The surface this nanobody covers is a helix with an exposed hydrophobic face and polar edges, together with a neighbouring loop and the start of a strand. It belongs to a DUF4333 domain-containing protein from Deinococcus. Every structure and outcome here is computed, and none is measured.

The target: MTRPHLLLLLPCLLLTACKRGEVSDTDRQQTIQTQAIRYVQIAQVAAVNAFAEQGQKALPPTPCDDPMFGLKPGRVFTVQSCTLRTDDRGQATVAATFKEGFAVLGDAQGVRVVPEGDLPPLN

The starting nanobody: EVQLVESGGGLVQAGGFLRLSCELRGSTSSNSLYAWFRQAPGKEREFVAGMLSDSTEVEFVKGRFTISRDNAKSTVYLQMSSLKPEDTAIYFCARIDLNGNIRRFYRSSYWGRGTQVTVSS

Folding the sequences together gives this model.
């Protein structure tokens, strides 16, 4: 008798200890930033779609929460500001700041976290 | 090989309900938008609703329909309520790749064949 049934009774304790081990603040911030990146990616899609639906007409700087876009922000981040526009060719730029202390820029180079001071003016 | 198969379309009276299904077959991506588009006769294809492949926290919904997903069935749903004749269209499911430049996202997407929804007075 080398492997008693008691091993099967401990998985709950291990799961409880693993859950109490908690995600680090760095991992939590990265998770929040990943979801914010997804929000800005969707905002770029919304801008491109609006450009096409409006007959290939450039969008002026517009808040991302304008009802025309139908964007619903997530619950794991709080949008402080979000503005989008397109140029005459439909290239979307999105500049957003979040109360969690970071900014996200979406442009022709992709979507990325940036320092807030690096956001371009969208006027 | 990625394949999207829509079902659930049909003829319905105004004020009625339909639930469209999109079965996702093949490889999945953690950076995609699952979306519904529609195209009415004589009109351009337009966006209806979308949700992320790897999150339920962010939604992109124009209008009064609801999008949801059942990961166990690899299926995305469009719940349509209070239907009106102007909702008559072919409804398409799509998976849009969010990597890279999405200025031309329609060309980098996978599309189903579509399902007809007809709303009568």
């Amino acid at each position: 008798m080398t492997r008693p049934h008691l091993l099967l009774l401990l998985p709950c304790l291990l799961l409880t200890a693993c859950k109490r081990g908690e995600v680090s603040d760095t991992d939590r911030q990265q998770t929040i930033q990943t979801q914010a990146i997804r929000y800005v990616q969707i905002a770029q899609v919304a801008a491109v779609n609006a450009f096409a639906e409006q007959g290939q007409k450039a969008l002026p700087p517009t808040p991302c929460d304008d009802p025309m876009f139908g964007l619903k922000p997530g619950r794991v981040f709080t949008v402080q500001s979000c503005t989008l526009r397109t140029d005459d060719r439909g290239q979307a730029t999105v500049a957003a700041t979040f109360k969690e202390g970071f900014a996200v820029l979406g442009d022709a180079q992709g979507v990325r976290v940036v320092p807030e001071g690096d956001l371009p003016p969208l006027n | 090989e990625v394949q999207l198969v829509e079902s659930g379309g049909g003829l319905v009276q105004a004020g009625g309900f339909l639930r469209l299904s999109c079965e996702l077959r093949g490889s999945t991506s953690s950076n995609s938008l699952y979306a519904w588009f529609r195209q009415a006769p004589g009109k351009e294809r337009e966006f209806v609703a979308g949700m992320l492949s790897d999150s339920t926290e962010v939604e992109f919904v124009k209008g009064r329909f609801t999008i949801s997903r059942d990961n166990a069935k690899s299926t995305v749903y469009l719940q349509m309520s209070s239907l009106k004749p102007e909702d008559t269209a072919i409804y398409f499911c799509a998976r849009i790749d969010l990597n890279g430049n999405i200025r031309r996202f329609y060309r980098s997407s996978y599309w189903g064949r579509g399902t007809q929804v007809t709303v009568s007075s």

Numbering runs sequentially along each chain, without an antibody scheme. At the outset, the binder's CDRs and framework Phe60 surround Ile42 and Val45 on the target helix, while binder residues 57 to 61 follow the loop.

## Trial 1: position 102

We begin in CDR3 with p.Ile102Arg, which comes out far behind the starting design in the prediction. The isoleucine rests against target Gln44 and Val45; with arginine, the binder cannot be placed reliably. A long, charged side chain probably suits this partly hydrophobic spot poorly.

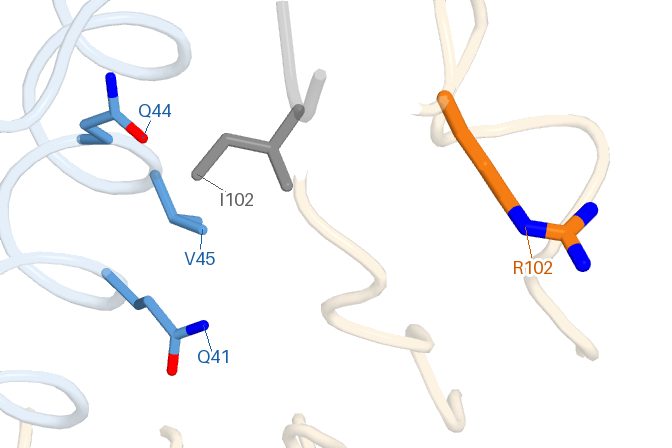
Here p.Ile102Arg is laid onto the earlier pose, with the old side chain gray, the new one orange, and target Gln41, Gln44 and Val45 blue. Each close-up shows one of several predicted models, with close polar atoms joined by dashes; the text goes by what most predictions agree on, which may be fewer bonds.

## Trial 2: position 55

In CDR2, p.Ser55Gly underperforms the start by a wide margin in silico. Serine hydrogen-bonds to target Gln35, and the glycine variant finds no dependable position on the target. The missing hydroxyl, a looser backbone, or both could be responsible.

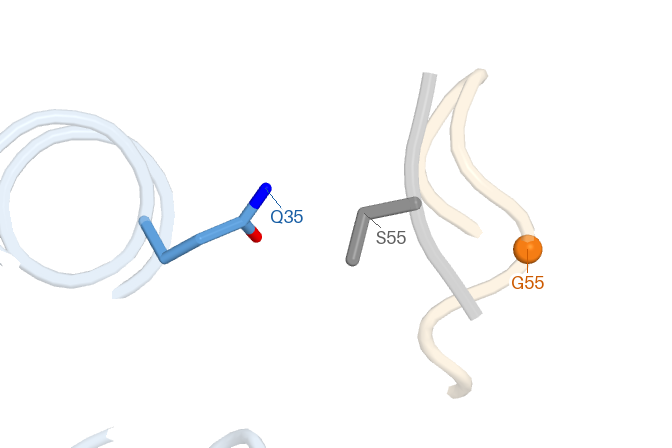
The p.Ser55Gly substitution appears beside target Gln35.

## Trial 3: position 109

With p.Ser109Ala, in CDR3, the design comes out ahead in the prediction and becomes the running best. Neither side chain keeps contact with the target. Binder Arg103 gains a hydrogen bond to the backbone of target Arg89, so the effect may be indirect, through the shape of CDR3.

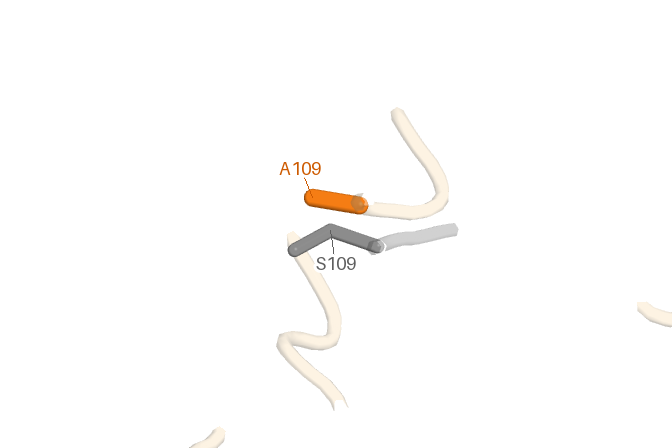
Around p.Ser109Ala, no target residue is near enough to draw.

## Trial 4: position 104

Also in CDR3, p.Arg104Asn outperforms the running best in silico and is carried forward with Ala109. Again, neither residue touches the target consistently. Binder Ile96 now meets target Val45, while the hydrogen bond just gained by Arg103 disappears. The loop may settle better over the helix.

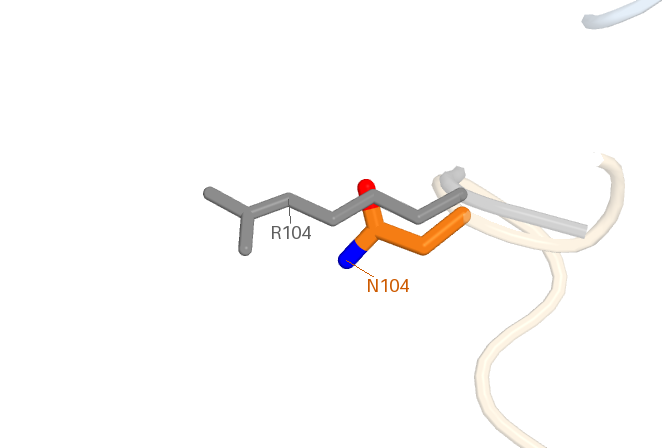
This view shows p.Arg104Asn, with no target residue in range.

## Trial 5: position 58

The prediction puts p.Val58Asp, in CDR2, far behind the running best. Valine nestles against target Tyr39 and Ile42. Aspartate instead hydrogen-bonds to the backbone of target Gly74, and binder Ser55 and Glu57 lose contacts. The new bond apparently cannot repay the cost of putting a charge on a hydrophobic patch.

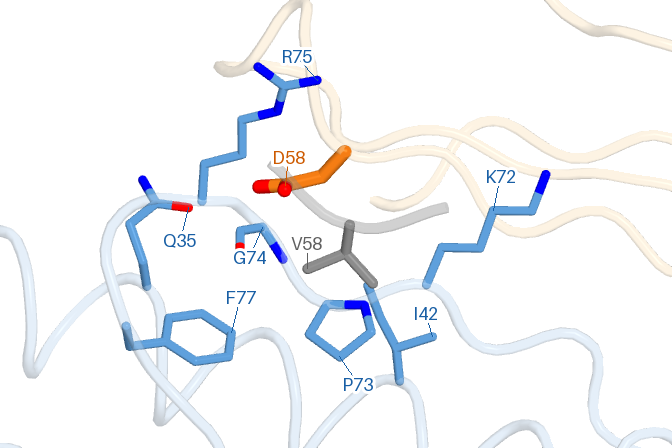
Target residues around p.Val58Asp include Gln35, Ile42, Pro73 and Gly74.

## Trial 6: position 59

Next door, p.Glu59Phe underperforms in silico. The backbone hydrogen bond to target Lys72 survives, but phenylalanine no longer lies against that lysine as glutamate does. An acidic side chain is plausibly the better companion for its positive charge.

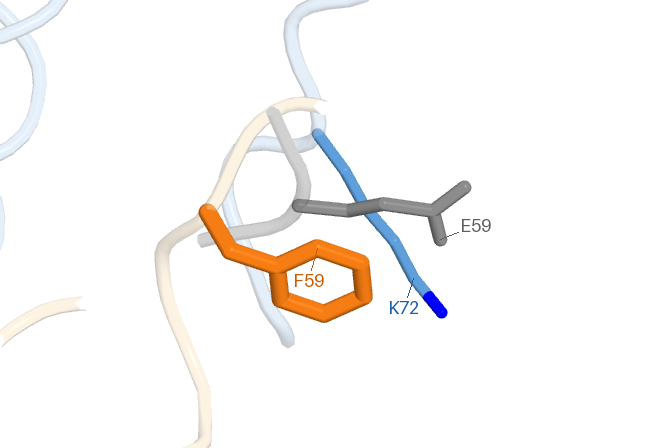
We see p.Glu59Phe next to target Lys72.

## Trial 7: position 103

Back in CDR3, p.Arg103Trp comes out behind in the prediction. Arginine lies across target Gly90 and Gln91, whereas tryptophan meets target Gln91 and Ala108. Binder Glu57 and Glu59 also lose contacts, suggesting that the bulky ring shifts how the nanobody sits.

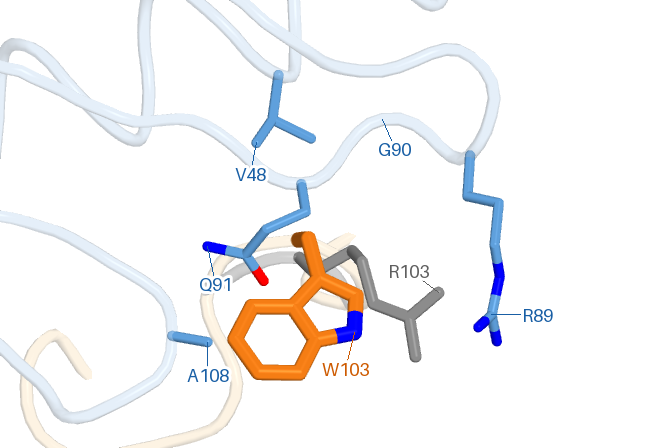
The p.Arg103Trp site is drawn with target Val48, Arg89, Gly90, Gln91 and Ala108.

## Trial 8: position 59

The CDR2 substitution p.Glu59His underperforms the running best in silico. Like phenylalanine, histidine keeps the backbone bond to target Lys72 but gives up the snug fit against it. Hydrogen bonds to target Gln35 and Glu53 go too. Both replacements point to a preference for glutamate's charge or flexibility.

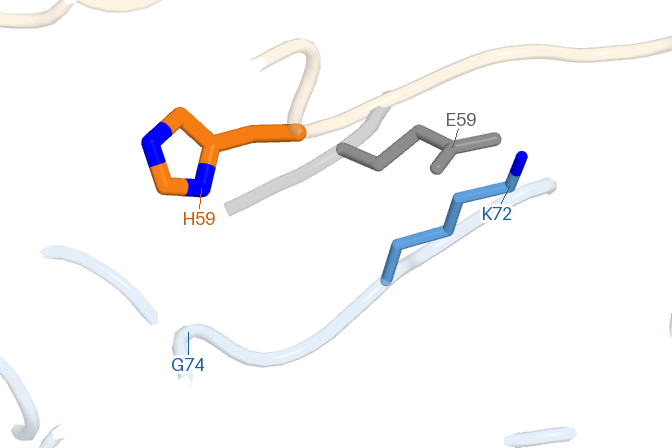
Target Lys72 and Gly74 accompany p.Glu59His.

## Trial 9: position 106

In CDR3, p.Tyr106Phe comes out about level in the prediction, and we keep tyrosine. Removing the hydroxyl costs a hydrogen bond to target Asn49, but the ring touches Asn49 and stays against target Ala52. The hydroxyl appears dispensable.

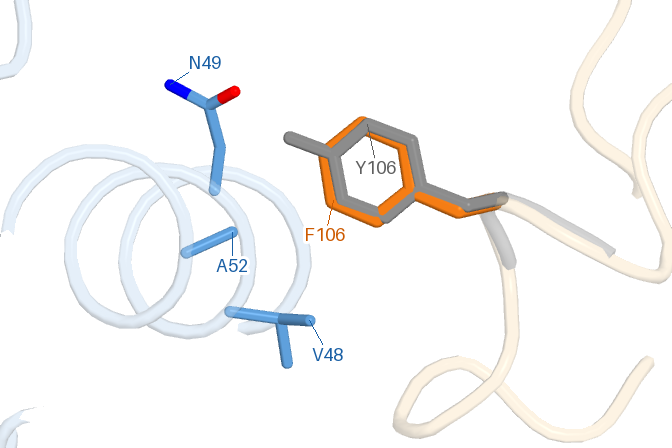
Here p.Tyr106Phe is shown with target Val48, Asn49 and Ala52.

## Trial 10: position 105

One residue earlier, p.Phe105Trp underperforms in silico. Phenylalanine spans target Val45, Val48 and Asn49, of which tryptophan retains only Val48. Binder Ile96 also leaves Val45, and Tyr106 loses its hydrogen bond. The larger ring seems to fit this stretch of helix less well.

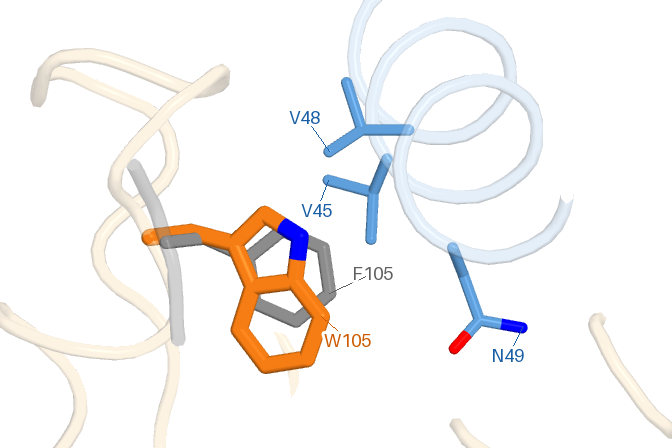
The close-up of p.Phe105Trp includes target Val45, Val48 and Asn49.

## Trial 11: position 33

Moving to CDR1, we find p.Leu33Ile behind in the prediction. In the running best, leucine touches target Val45; isoleucine reaches target Ile42 as well. Elsewhere, hydrophobic contacts grow while binder Glu57 parts from target Gln35 and Gly74. These mixed changes do not readily explain the result.

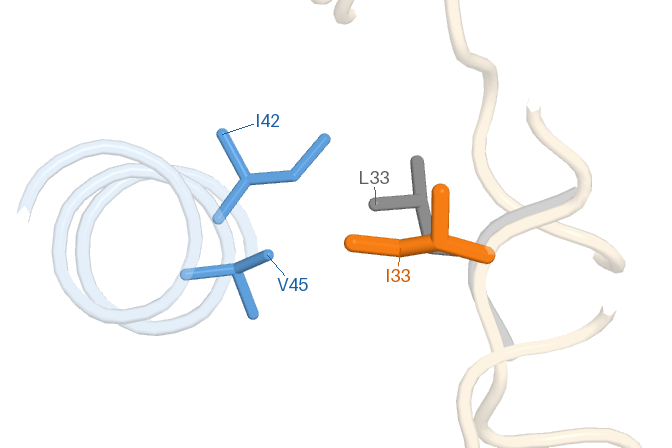
Target Ile42 and Val45 are drawn beside p.Leu33Ile.

## Trial 12: position 52

In CDR2, p.Leu52Tyr underperforms in silico. Both side chains lean on target Arg38 and Ile42, but with tyrosine, binder Glu57 loses contacts and binder Glu46 sits near the similarly charged target Glu53. The extra bulk may nudge the binder out of place.

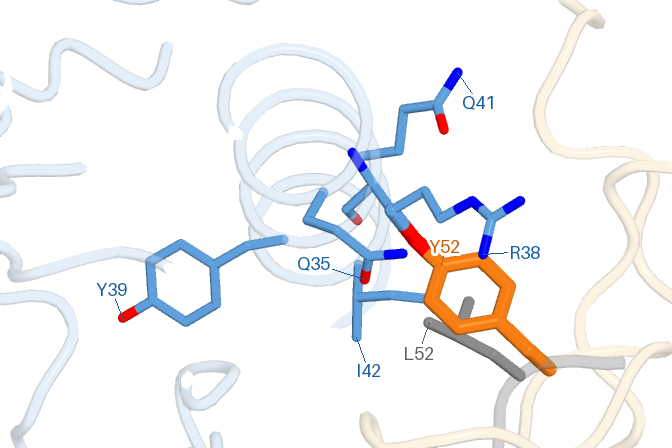
We see p.Leu52Tyr among target Gln35, Arg38, Tyr39, Gln41 and Ile42.

## Trial 13: position 52

At the same site, p.Leu52Gly comes out ahead in the prediction and joins Ala109 and Asn104 in the running best. Glycine gives up leucine's contact with target Arg38 and only grazes Ile42. However, binder Leu98 now reaches Ile42, and binder Phe60 meets target Phe69. Taken with the tyrosine result, this suggests that less bulk lets other residues settle closer.

Binder Ser55 loses its bond to target Gln35, and Glu57 sheds the same contacts as it does with tyrosine, so those interactions look dispensable here.

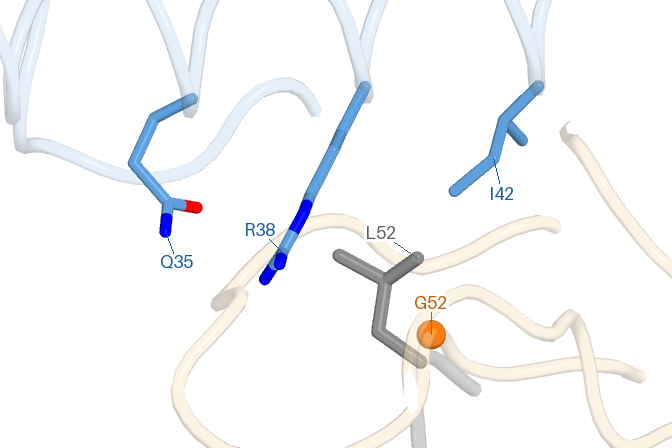
This view places p.Leu52Gly beside target Gln35, Arg38 and Ile42.

## Trial 14: position 56

Further along CDR2, p.Thr56Asn roughly ties with the running best in silico, and threonine stays. Threonine hydrogen-bonds to target Gln35, which asparagine scarcely reaches. That bond probably contributes little.

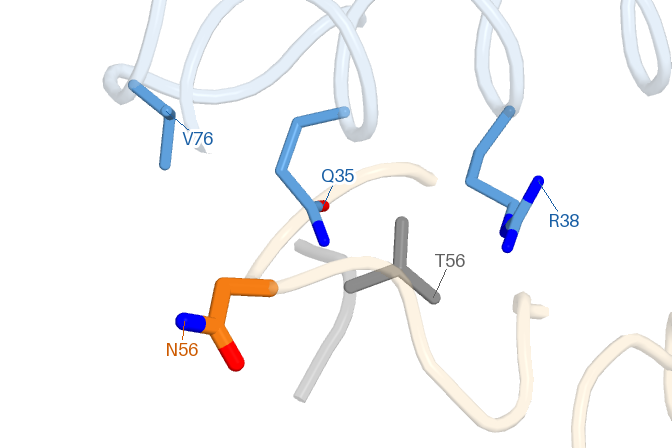
The p.Thr56Asn substitution is drawn with target Gln35, Arg38 and Val76.

## Trial 15: position 103

With p.Arg103Leu, in CDR3, the design comes out behind in the prediction. Leucine stays against target Gly90 but misses Gln91, and binder Asn99 loses its hydrogen bond to target Gln41. Since tryptophan also falls short, this polar edge may favor arginine's flexible reach or its charge.

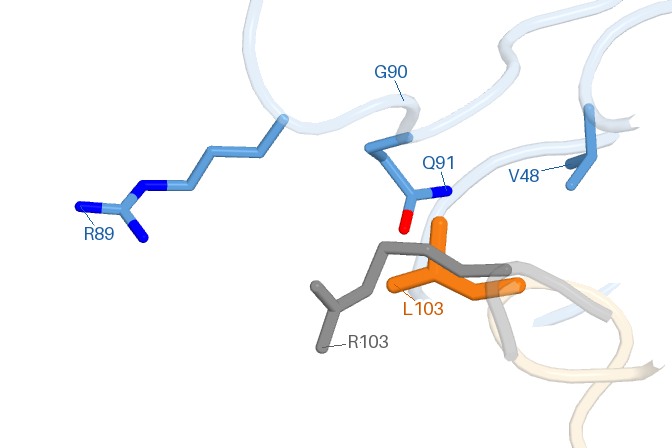
Target Val48, Arg89, Gly90 and Gln91 appear around p.Arg103Leu.

## What this target wants

The overall best is p.Leu52Gly + p.Arg104Asn + p.Ser109Ala, which far outperforms the start in silico and has a confidently predicted interface.

Its sequence: EVQLVESGGGLVQAGGFLRLSCELRGSTSSNSLYAWFRQAPGKEREFVAGMGSDSTEVEFVKGRFTISRDNAKSTVYLQMSSLKPEDTAIYFCARIDLNGNIRNFYRSAYWGRGTQVTVSS

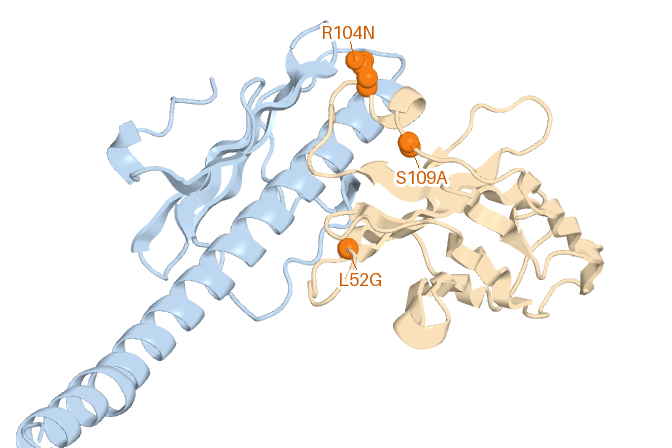
The whole final complex shows the target in pale blue and the binder in pale orange, with side chains that differ from the start as orange spheres.

The predictions favor well-fitted hydrophobic cover for the target helix around Ile42, Val45 and Val48. Binder Val58, Ile102 and Phe105 supply it, along with Leu33 and the untested Phe60, Ile96 and Leu98. Beside that patch, backbone hydrogen bonds from binder residues 57, 59 and 61 hold the target loop, and binder Lys62 forms a salt bridge with target Glu53.

At the edges, the predictions favor keeping binder Glu59 and Arg103, while accepting tyrosine or phenylalanine at 106 and threonine or asparagine at 56. They prefer glycine at 52 and, away from direct contact, Asn104 and Ala109. They argue against a larger ring at 105, isoleucine at 33, rings at 52 or 59, and hydrophobic replacements at 103. Above all, they advise against glycine at 55 and against charged side chains such as aspartate at 58 or arginine at 102, where the binder meets the helix's hydrophobic face.